Mutations in a minibinder against a Streptomyces HPt domain protein

The target was an HPt domain-containing protein from an unclassified Streptomyces.

Target sequence: MSASALLELDRQLDSEDAAAVLAAAWDIFGMATKLAHSITFDEGSDELQAMIASQQCSEGQDRLPLPETSRPVTAPPPGPGAAGLAPYVRLLEHVSDALTRLSAGEVADEASARALVEVGELASGAARALSFVRGQ

Starting binder sequence: SGIATAILSAIADYVAVVRQLKKEGMSAKDLQKLIKNLWKGVKAVIKKNPELTYDETLKVVNTIGKNFFEVVYEN

Structure prediction before any mutation:
């Protein structure tokens, strides 16, 4: 999967269509789960942080509704070093920001808003863990 | 899948001991060492068993990751 696919997911997180934002977040969590899982086995990784990132992305995906339209999620291999993970860290931070925005908007009730905030916290926690995997 | 079940059972037993040691006051630093040792052993078993599927190894990794998070970051 090319950098353009990451840019498209990133752009979808800014959509005014809540269903599109939720579908993008679901796809990103799935992709990031696979990425974090694969780098858990890489030499030089902080394995604790990688495992945390994998679990938090997996849980975030599980808490979101299954989208009716999602694309196959295949993470491109990251580039070398901490810099290679930066696009994924930023994408997860954007997920957190997008879900927080939805929670403050047209969400029908407080329980739904709180659920979105909690999933955003999983994205933020995953981004933090992922940022430490390769020496930050 | 029988191998995956055995791994998950061993993780559950080990984590139960780790949680008891946490209740008894073991430091977060020492608890982290115990979970890193668990992962070291589990990683070796995964590498020796290529028939384990992606979903099986993901479940193992995420189970350990959840316990790391709870033991280290939750009071």
């Amino acid at each position: 999967m090319s950098a353009s696919a990451l840019l498209e997911l990133d752009r979808q997180l800014d959509s005014e269509d809540a269903a599109a934002v939720l579908a993008a977040a679901w796809d990103i969590f799935g992709m990031a789960t696979k990425l974090a899982h694969s780098i858990t086995f890489d030499e030089g990784s902080d394995e604790l942080q990688a495992m945390i990132a994998s679990q938090q992305c997996s849980e975030g995906q599980d808490r979101l509704p299954l989208p009716e339209t999602s694309r196959p999620v295949t993470a491109p291999p990251p580039g070398p070093g901490a810099a290679g993970l930066a696009p994924y860290v930023r994408l997860l931070e954007h997920v957190s920001d997008a879900l927080t925005r939805l929670s403050a908007g047209e969400v029908a009730d407080e329980a739904s808003a709180r659920a979105l905030v909690e999933v955003g916290e999983l994205a933020s926690g995953a981004a933090r863990a992922l940022s430490f995997v390769r020496g930050q | 899948s029988g191998i995956a079940t055995a791994i998950l059972s061993a993780i559950a037993d080990y984590v139960a001991v780790v949680r008891q040691l946490k209740k008894e006051g073991m430091s977060a630093k020492d608890l982290q060492k115990l979970i890193k040792n668990l992962w070291k052993g589990v990683k070796a078993v995964i590498k020796k068993n290529p028939e384990l599927t992606y979903d099986e190894t993901l479940k193992v990794v995420n189970t350990i990751g959840k316990n790391f998070f709870e033991v280290v970051y939750e009071n």

All structures were computed, and each outcome came from comparing predicted interfaces rather than from measurement.

The first candidate, V61I, was predicted to bind far worse than the starting binder, which remained the working design. Val61, on the binder's third helix, had rested against the target's His37, Phe41 and Met51. With isoleucine, the binder could not be placed reliably. Extra bulk on a side chain that branches next to the backbone may have been hard to accommodate.

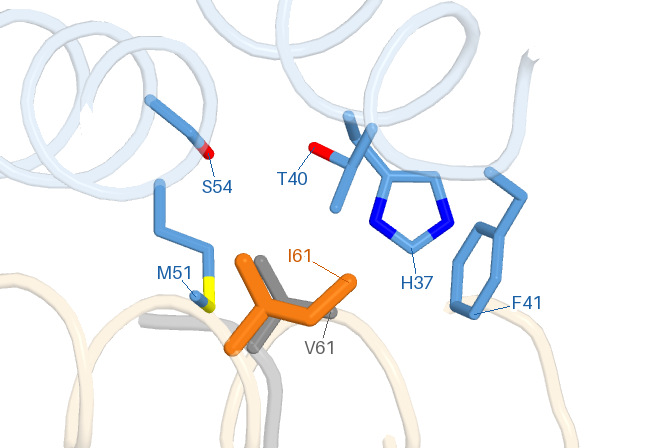
V61I, with the old side chain in gray, the new one in orange and target residues His37, Thr40, Phe41, Met51 and Ser54 in blue. Throughout, dashed lines are the polar contacts of just the one model drawn; the text goes by what most predictions agree on, which may be fewer bonds.

With L58I, predicted affinity decreased sharply. Leu58, about a turn earlier on the same helix, had packed against the target's Thr33 and His37, whereas the variant had no dependable binding geometry. The two side chains are equal in size, which suggested that shape mattered here.

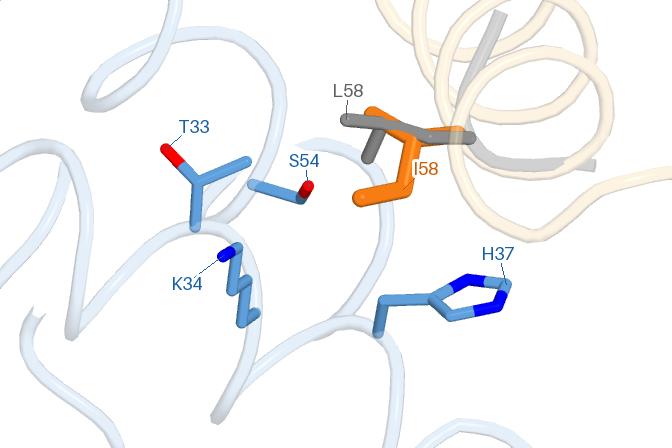
L58I beside target residues Thr33, Lys34, His37 and Ser54.

T57E increased predicted affinity and entered the working design. On the third helix, Thr57 had only grazed the target's His37, and glutamate lightly brushed both His37 and Phe41. A longer, acidic side chain could suit a neighboring histidine, though such faint contacts did not establish the reason.

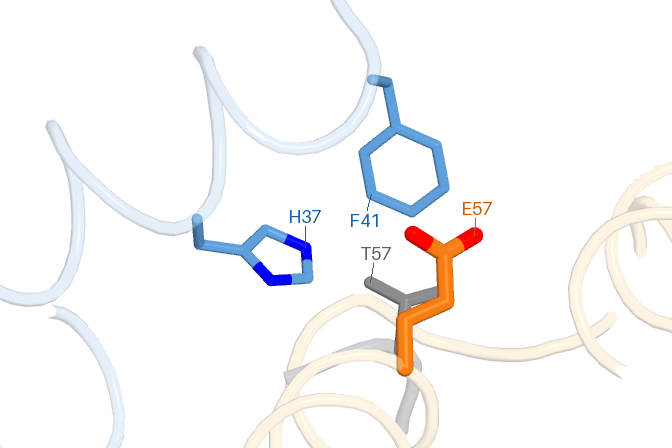
T57E with the target's His37 and Phe41.

The E57L candidate was predicted to bind much worse. Glutamate's light contact with the target's His37 and Phe41 gave way to an uncertain placement of the whole binder. Nonpolar bulk was apparently no substitute for the carboxylate, and Glu57 stayed.

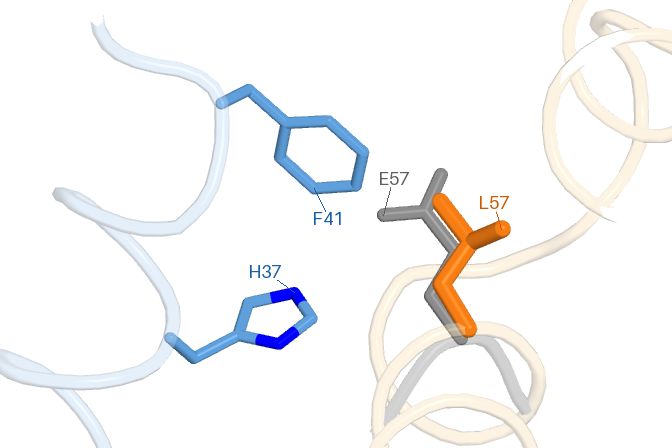
E57L near target residues His37 and Phe41.

K36W, on the second helix, lowered predicted affinity and was dropped. Both side chains lay against the target's Leu48. The binder's Lys43 and Glu57 gained packing, but its Trp39 lost the target's Thr40, and its Val61 lost the target's Phe41. The large ring may have shifted the interface unfavorably.

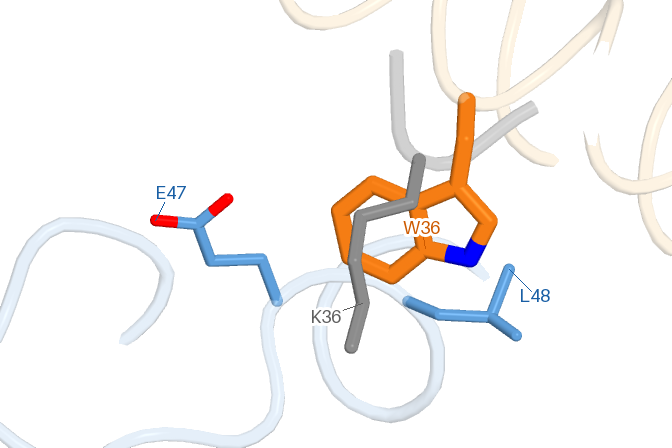
K36W alongside the target's Glu47 and Leu48.

For K66Q, the prediction was worse binding, so lysine was retained. Either residue at this third-helix position packed against the target's Gln55. The positive charge may have mattered, but the contacts did not explain the difference.

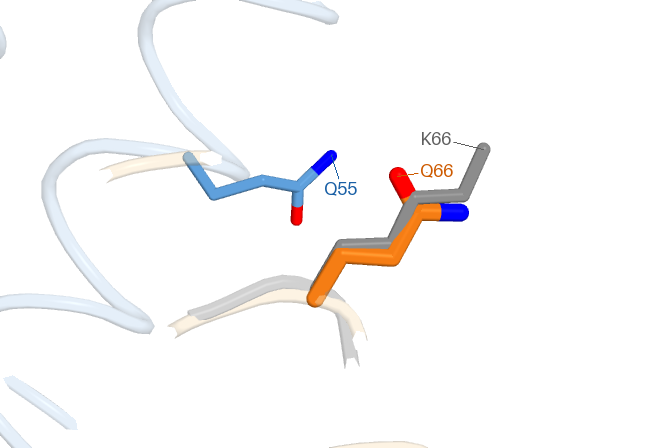
K66Q next to target residue Gln55.

V61M produced a large increase in predicted affinity and joined T57E in the working design. Methionine kept valine's contacts with the target's His37, Phe41 and Met51 and also reached Thr40. Nearby, the binder's Trp39 traded packing on the target's Thr40 and Glu47 for Leu48, while binder Lys43 settled against target Phe41 and Glu47. A flexible, unbranched chain probably fitted this largely nonpolar patch in a way that valine and isoleucine could not.

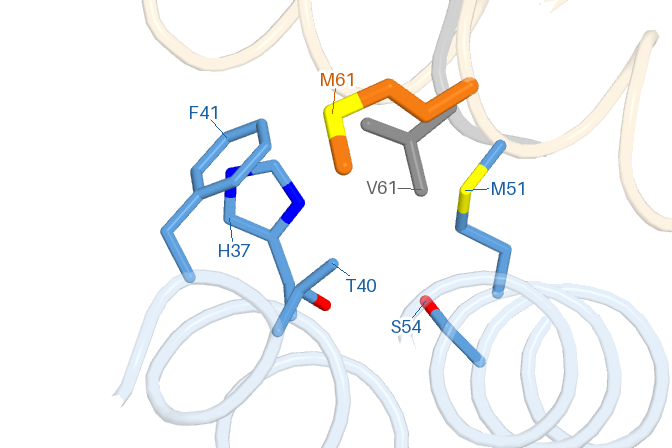
V61M among target residues His37, Thr40, Phe41, Met51 and Ser54.

Restoring threonine with E57T made predicted binding far worse. In the working design, Glu57 now packed against the target's His37 and hydrogen-bonded to it. Threonine scarcely reached that ring, and the binder's Ile64 also lost its packing on the target's Met51. This supported a role for glutamate's length and polar tip.

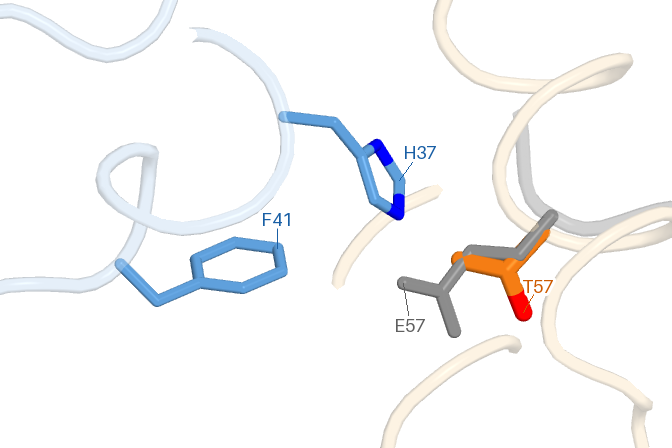
E57T with target residues His37 and Phe41.

Predicted affinity fell steeply with W39Y. Trp39, on the second helix, had covered the target's Phe41, Leu48 and Met51 while hydrogen-bonding to Glu47. Tyrosine yielded no trustworthy model of the complex. Although it too is aromatic and can donate a hydrogen bond, its smaller ring probably could not serve both roles here.

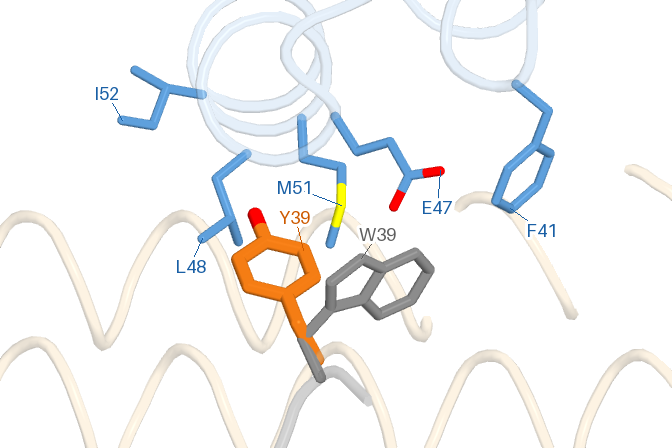
W39Y, laid onto the earlier design's pose, with target residues Phe41, Glu47, Leu48, Met51 and Ile52.

E57H was predicted to bind much worse than the working design. Histidine only skimmed the target's His37, without glutamate's hydrogen bond, and packing between binder Ile64 and target Met51 disappeared. Polarity alone seemed insufficient at this position.

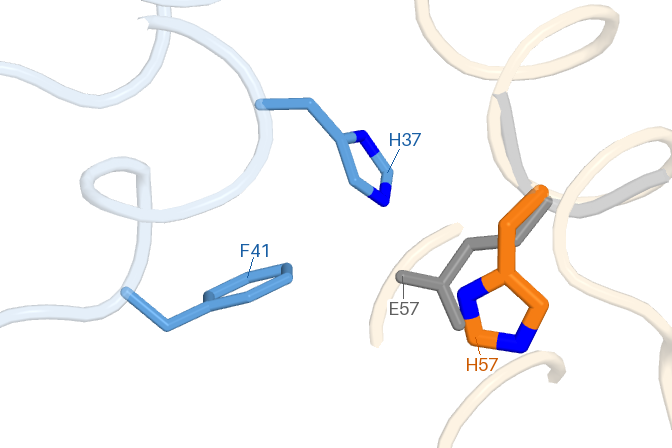
E57H beside the target's His37 and Phe41.

The charge reversal K36E decreased predicted affinity. Contact with the target's Leu48 persisted, and binder Tyr73 gained a hydrogen bond to target Gln49. However, the binder's Lys43, Ile64 and Phe69 lost packing on the target's Glu47, Met51 and Gln56, respectively. As with tryptophan, the cost may have come from shifts elsewhere, and Lys36 was kept.

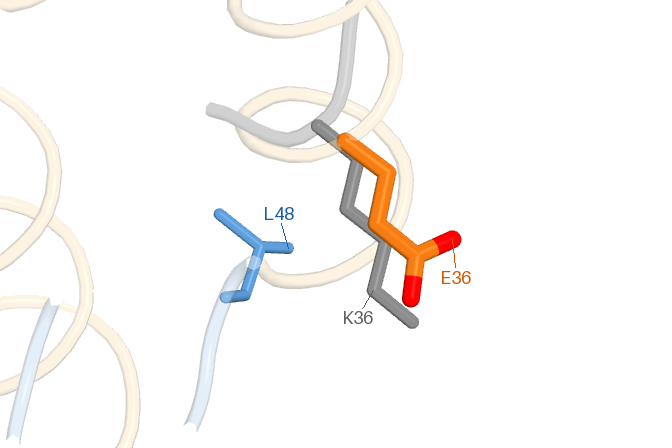
K36E near target residue Leu48.

N62A brought a large decrease in predicted affinity. From the third helix, Asn62 had hydrogen-bonded to the target's Ser54 and to the backbone of Gln55. Alanine still touched Gln55 but could form neither bond. The hydrogen bond from binder Glu57 to target His37 also vanished, as did packing of binder Phe69 on target Gln56. The amide probably helped hold the helix in register.

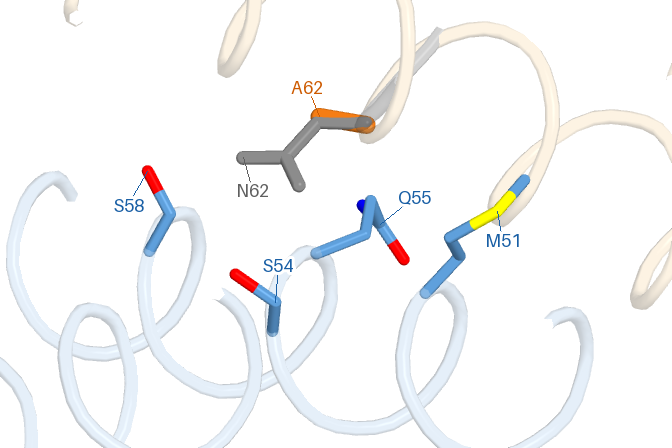
N62A among the target's Met51, Ser54, Gln55 and Ser58.

The candidate carrying I64E was predicted to bind far worse. Ile64, on the third helix, had leaned on the target's Met51, and glutamate left the binder without a convincing position. Putting a charge against this nonpolar side chain was probably costly, since glutamate would have to shed water with little compensation.

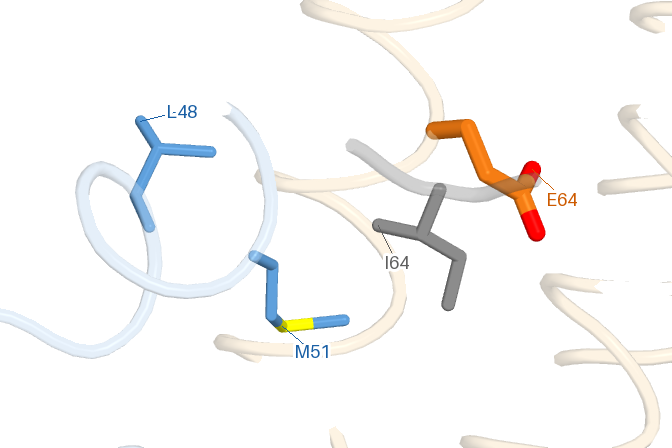
I64E with target residues Leu48 and Met51.

With I64L, predicted affinity decreased greatly. Leucine made only glancing contact with the target's Met51, and packing on the target's Glu47 passed from binder Lys43 to binder Trp39. Position 64 appeared to need isoleucine's shape as well as its hydrophobicity.

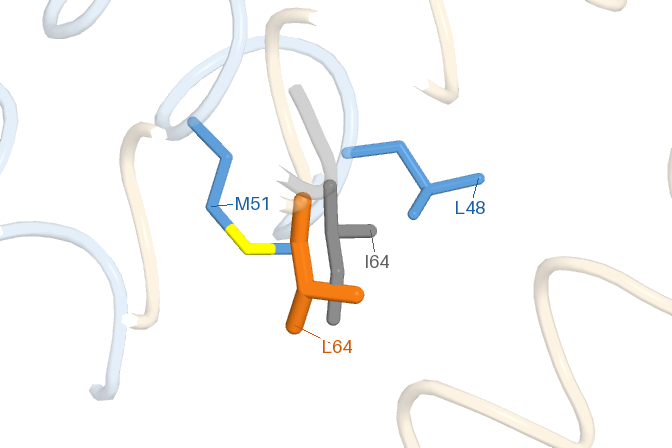
I64L beside the target's Leu48 and Met51.

E57S led to much worse predicted binding. Serine preserved a hydrogen bond to the target's His37 but no longer packed against it. Binder Trp39 gained packing on target Glu47, while binder Ile64 lost it on target Met51. A hydrogen bond alone thus seemed inadequate, and glutamate's reach, its charge or both probably set it apart.

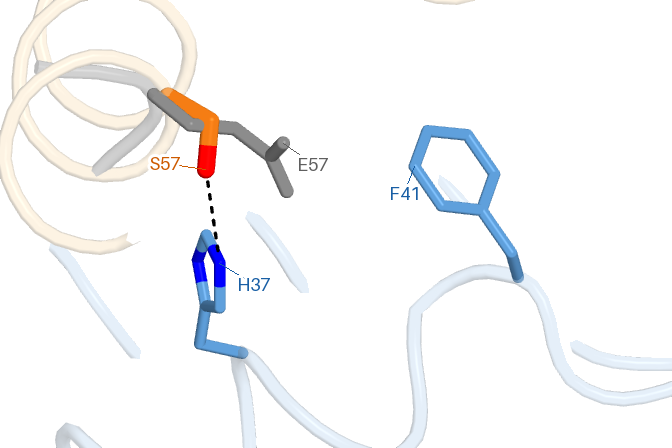
E57S alongside target residues His37 and Phe41.

L58M was predicted to bind worse, and leucine stayed. Methionine met the same target residues, Thr33 and His37, so the contacts offered no explanation. Taken with the isoleucine candidate, this suggested a preference for leucine's particular shape.

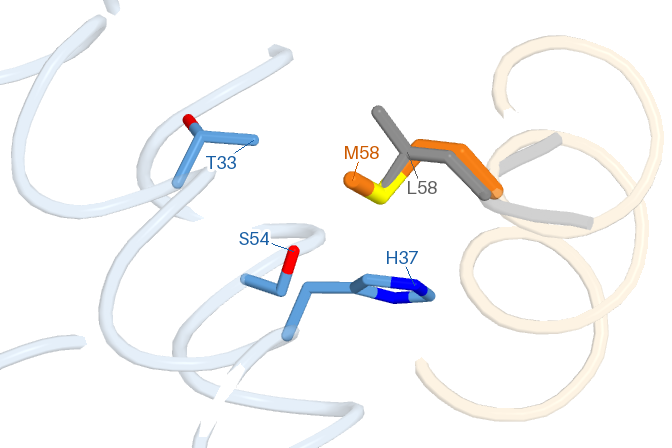
L58M with the target's Thr33, His37 and Ser54.

E51D left predicted affinity essentially unchanged and was not adopted. Neither acidic residue at this binder loop position touched the target consistently, which may explain the tolerance. Elsewhere, binder Lys47 gained packing on target Phe41, and binder Lys43 lost it on target Glu47.

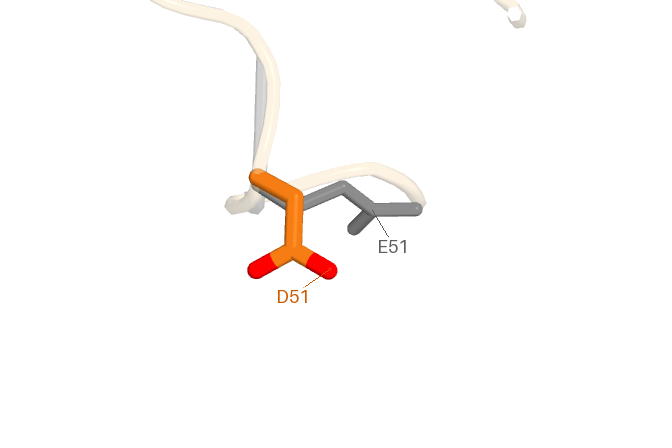
E51D, with no target residue close enough to be drawn.

I35F was predicted to bind better and was added to the working design. Ile35, on the second helix, had made no lasting contact, whereas phenylalanine reached the target's Leu48. Binder Trp39 shifted its packing from target Leu48 to Glu47, and binder Tyr73 gained a hydrogen bond to target Gln49 and packing on Ile52. Binder Lys43 stopped packing against target Phe41 and Glu47. The larger ring plausibly extended the hydrophobic interface, though these rearrangements may also have contributed.

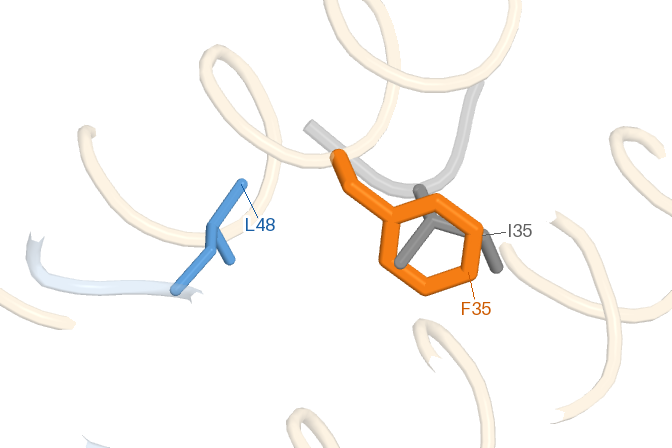
I35F next to the target's Leu48.

Predicted binding stayed about the same with F69L, so phenylalanine was retained. Both side chains packed against the target's Ile52 from the third helix, suggesting that this contact did not require an aromatic ring.

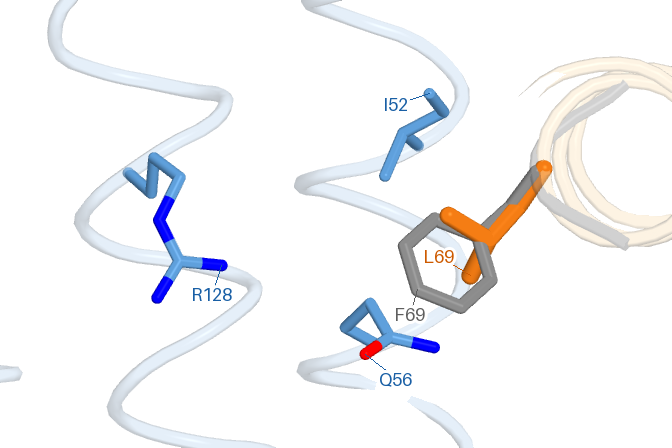
F69L with target residues Ile52, Gln56 and Arg128.

The best design overall carried I35F+T57E+V61M and was predicted to bind far better than the starting binder, with a confidently modelled interface.

Final binder sequence: SGIATAILSAIADYVAVVRQLKKEGMSAKDLQKLFKNLWKGVKAVIKKNPELTYDEELKVMNTIGKNFFEVVYEN

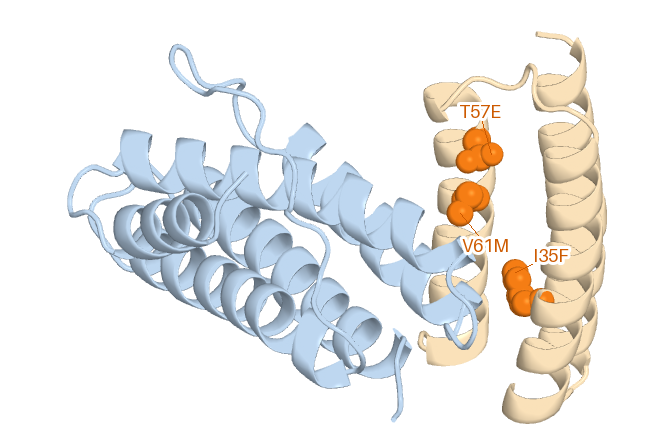
The whole final complex, with the target in pale blue, the binder in pale orange and the side chains that differ from the start as orange spheres.

Against this target, the predictions favored a binder that laid two helices over the nonpolar surface of Phe41, Leu48, Met51 and Ile52. They preferred a long, flexible methionine at binder position 61, tryptophan at 39 for both packing and a hydrogen bond, and isoleucine at 64 against the target's Met51. Phenylalanine at 35 and lysine at 36 suited the target's Leu48, leucine at 58 suited its Thr33 and His37, and position 69 accepted phenylalanine or leucine.

Among the polar contacts, the predictions favored binder Glu57 facing target His37, binder Asn62 bonding to target Ser54 and the Gln55 backbone, and binder Lys66 against target Gln55. The binder's Tyr54, Phe68 and Tyr73 also sat in the interface, and its Lys43 formed a salt bridge with the target's Glu47, but these positions were not varied.

The predictions argued against a smaller ring at 39, losing the amide at 62, adding a negative charge at 64, or trading Glu57 for threonine, serine, histidine or leucine. They also cautioned against treating similar hydrophobic residues as interchangeable, since V61I, L58I and I64L each caused a large decrease in predicted affinity.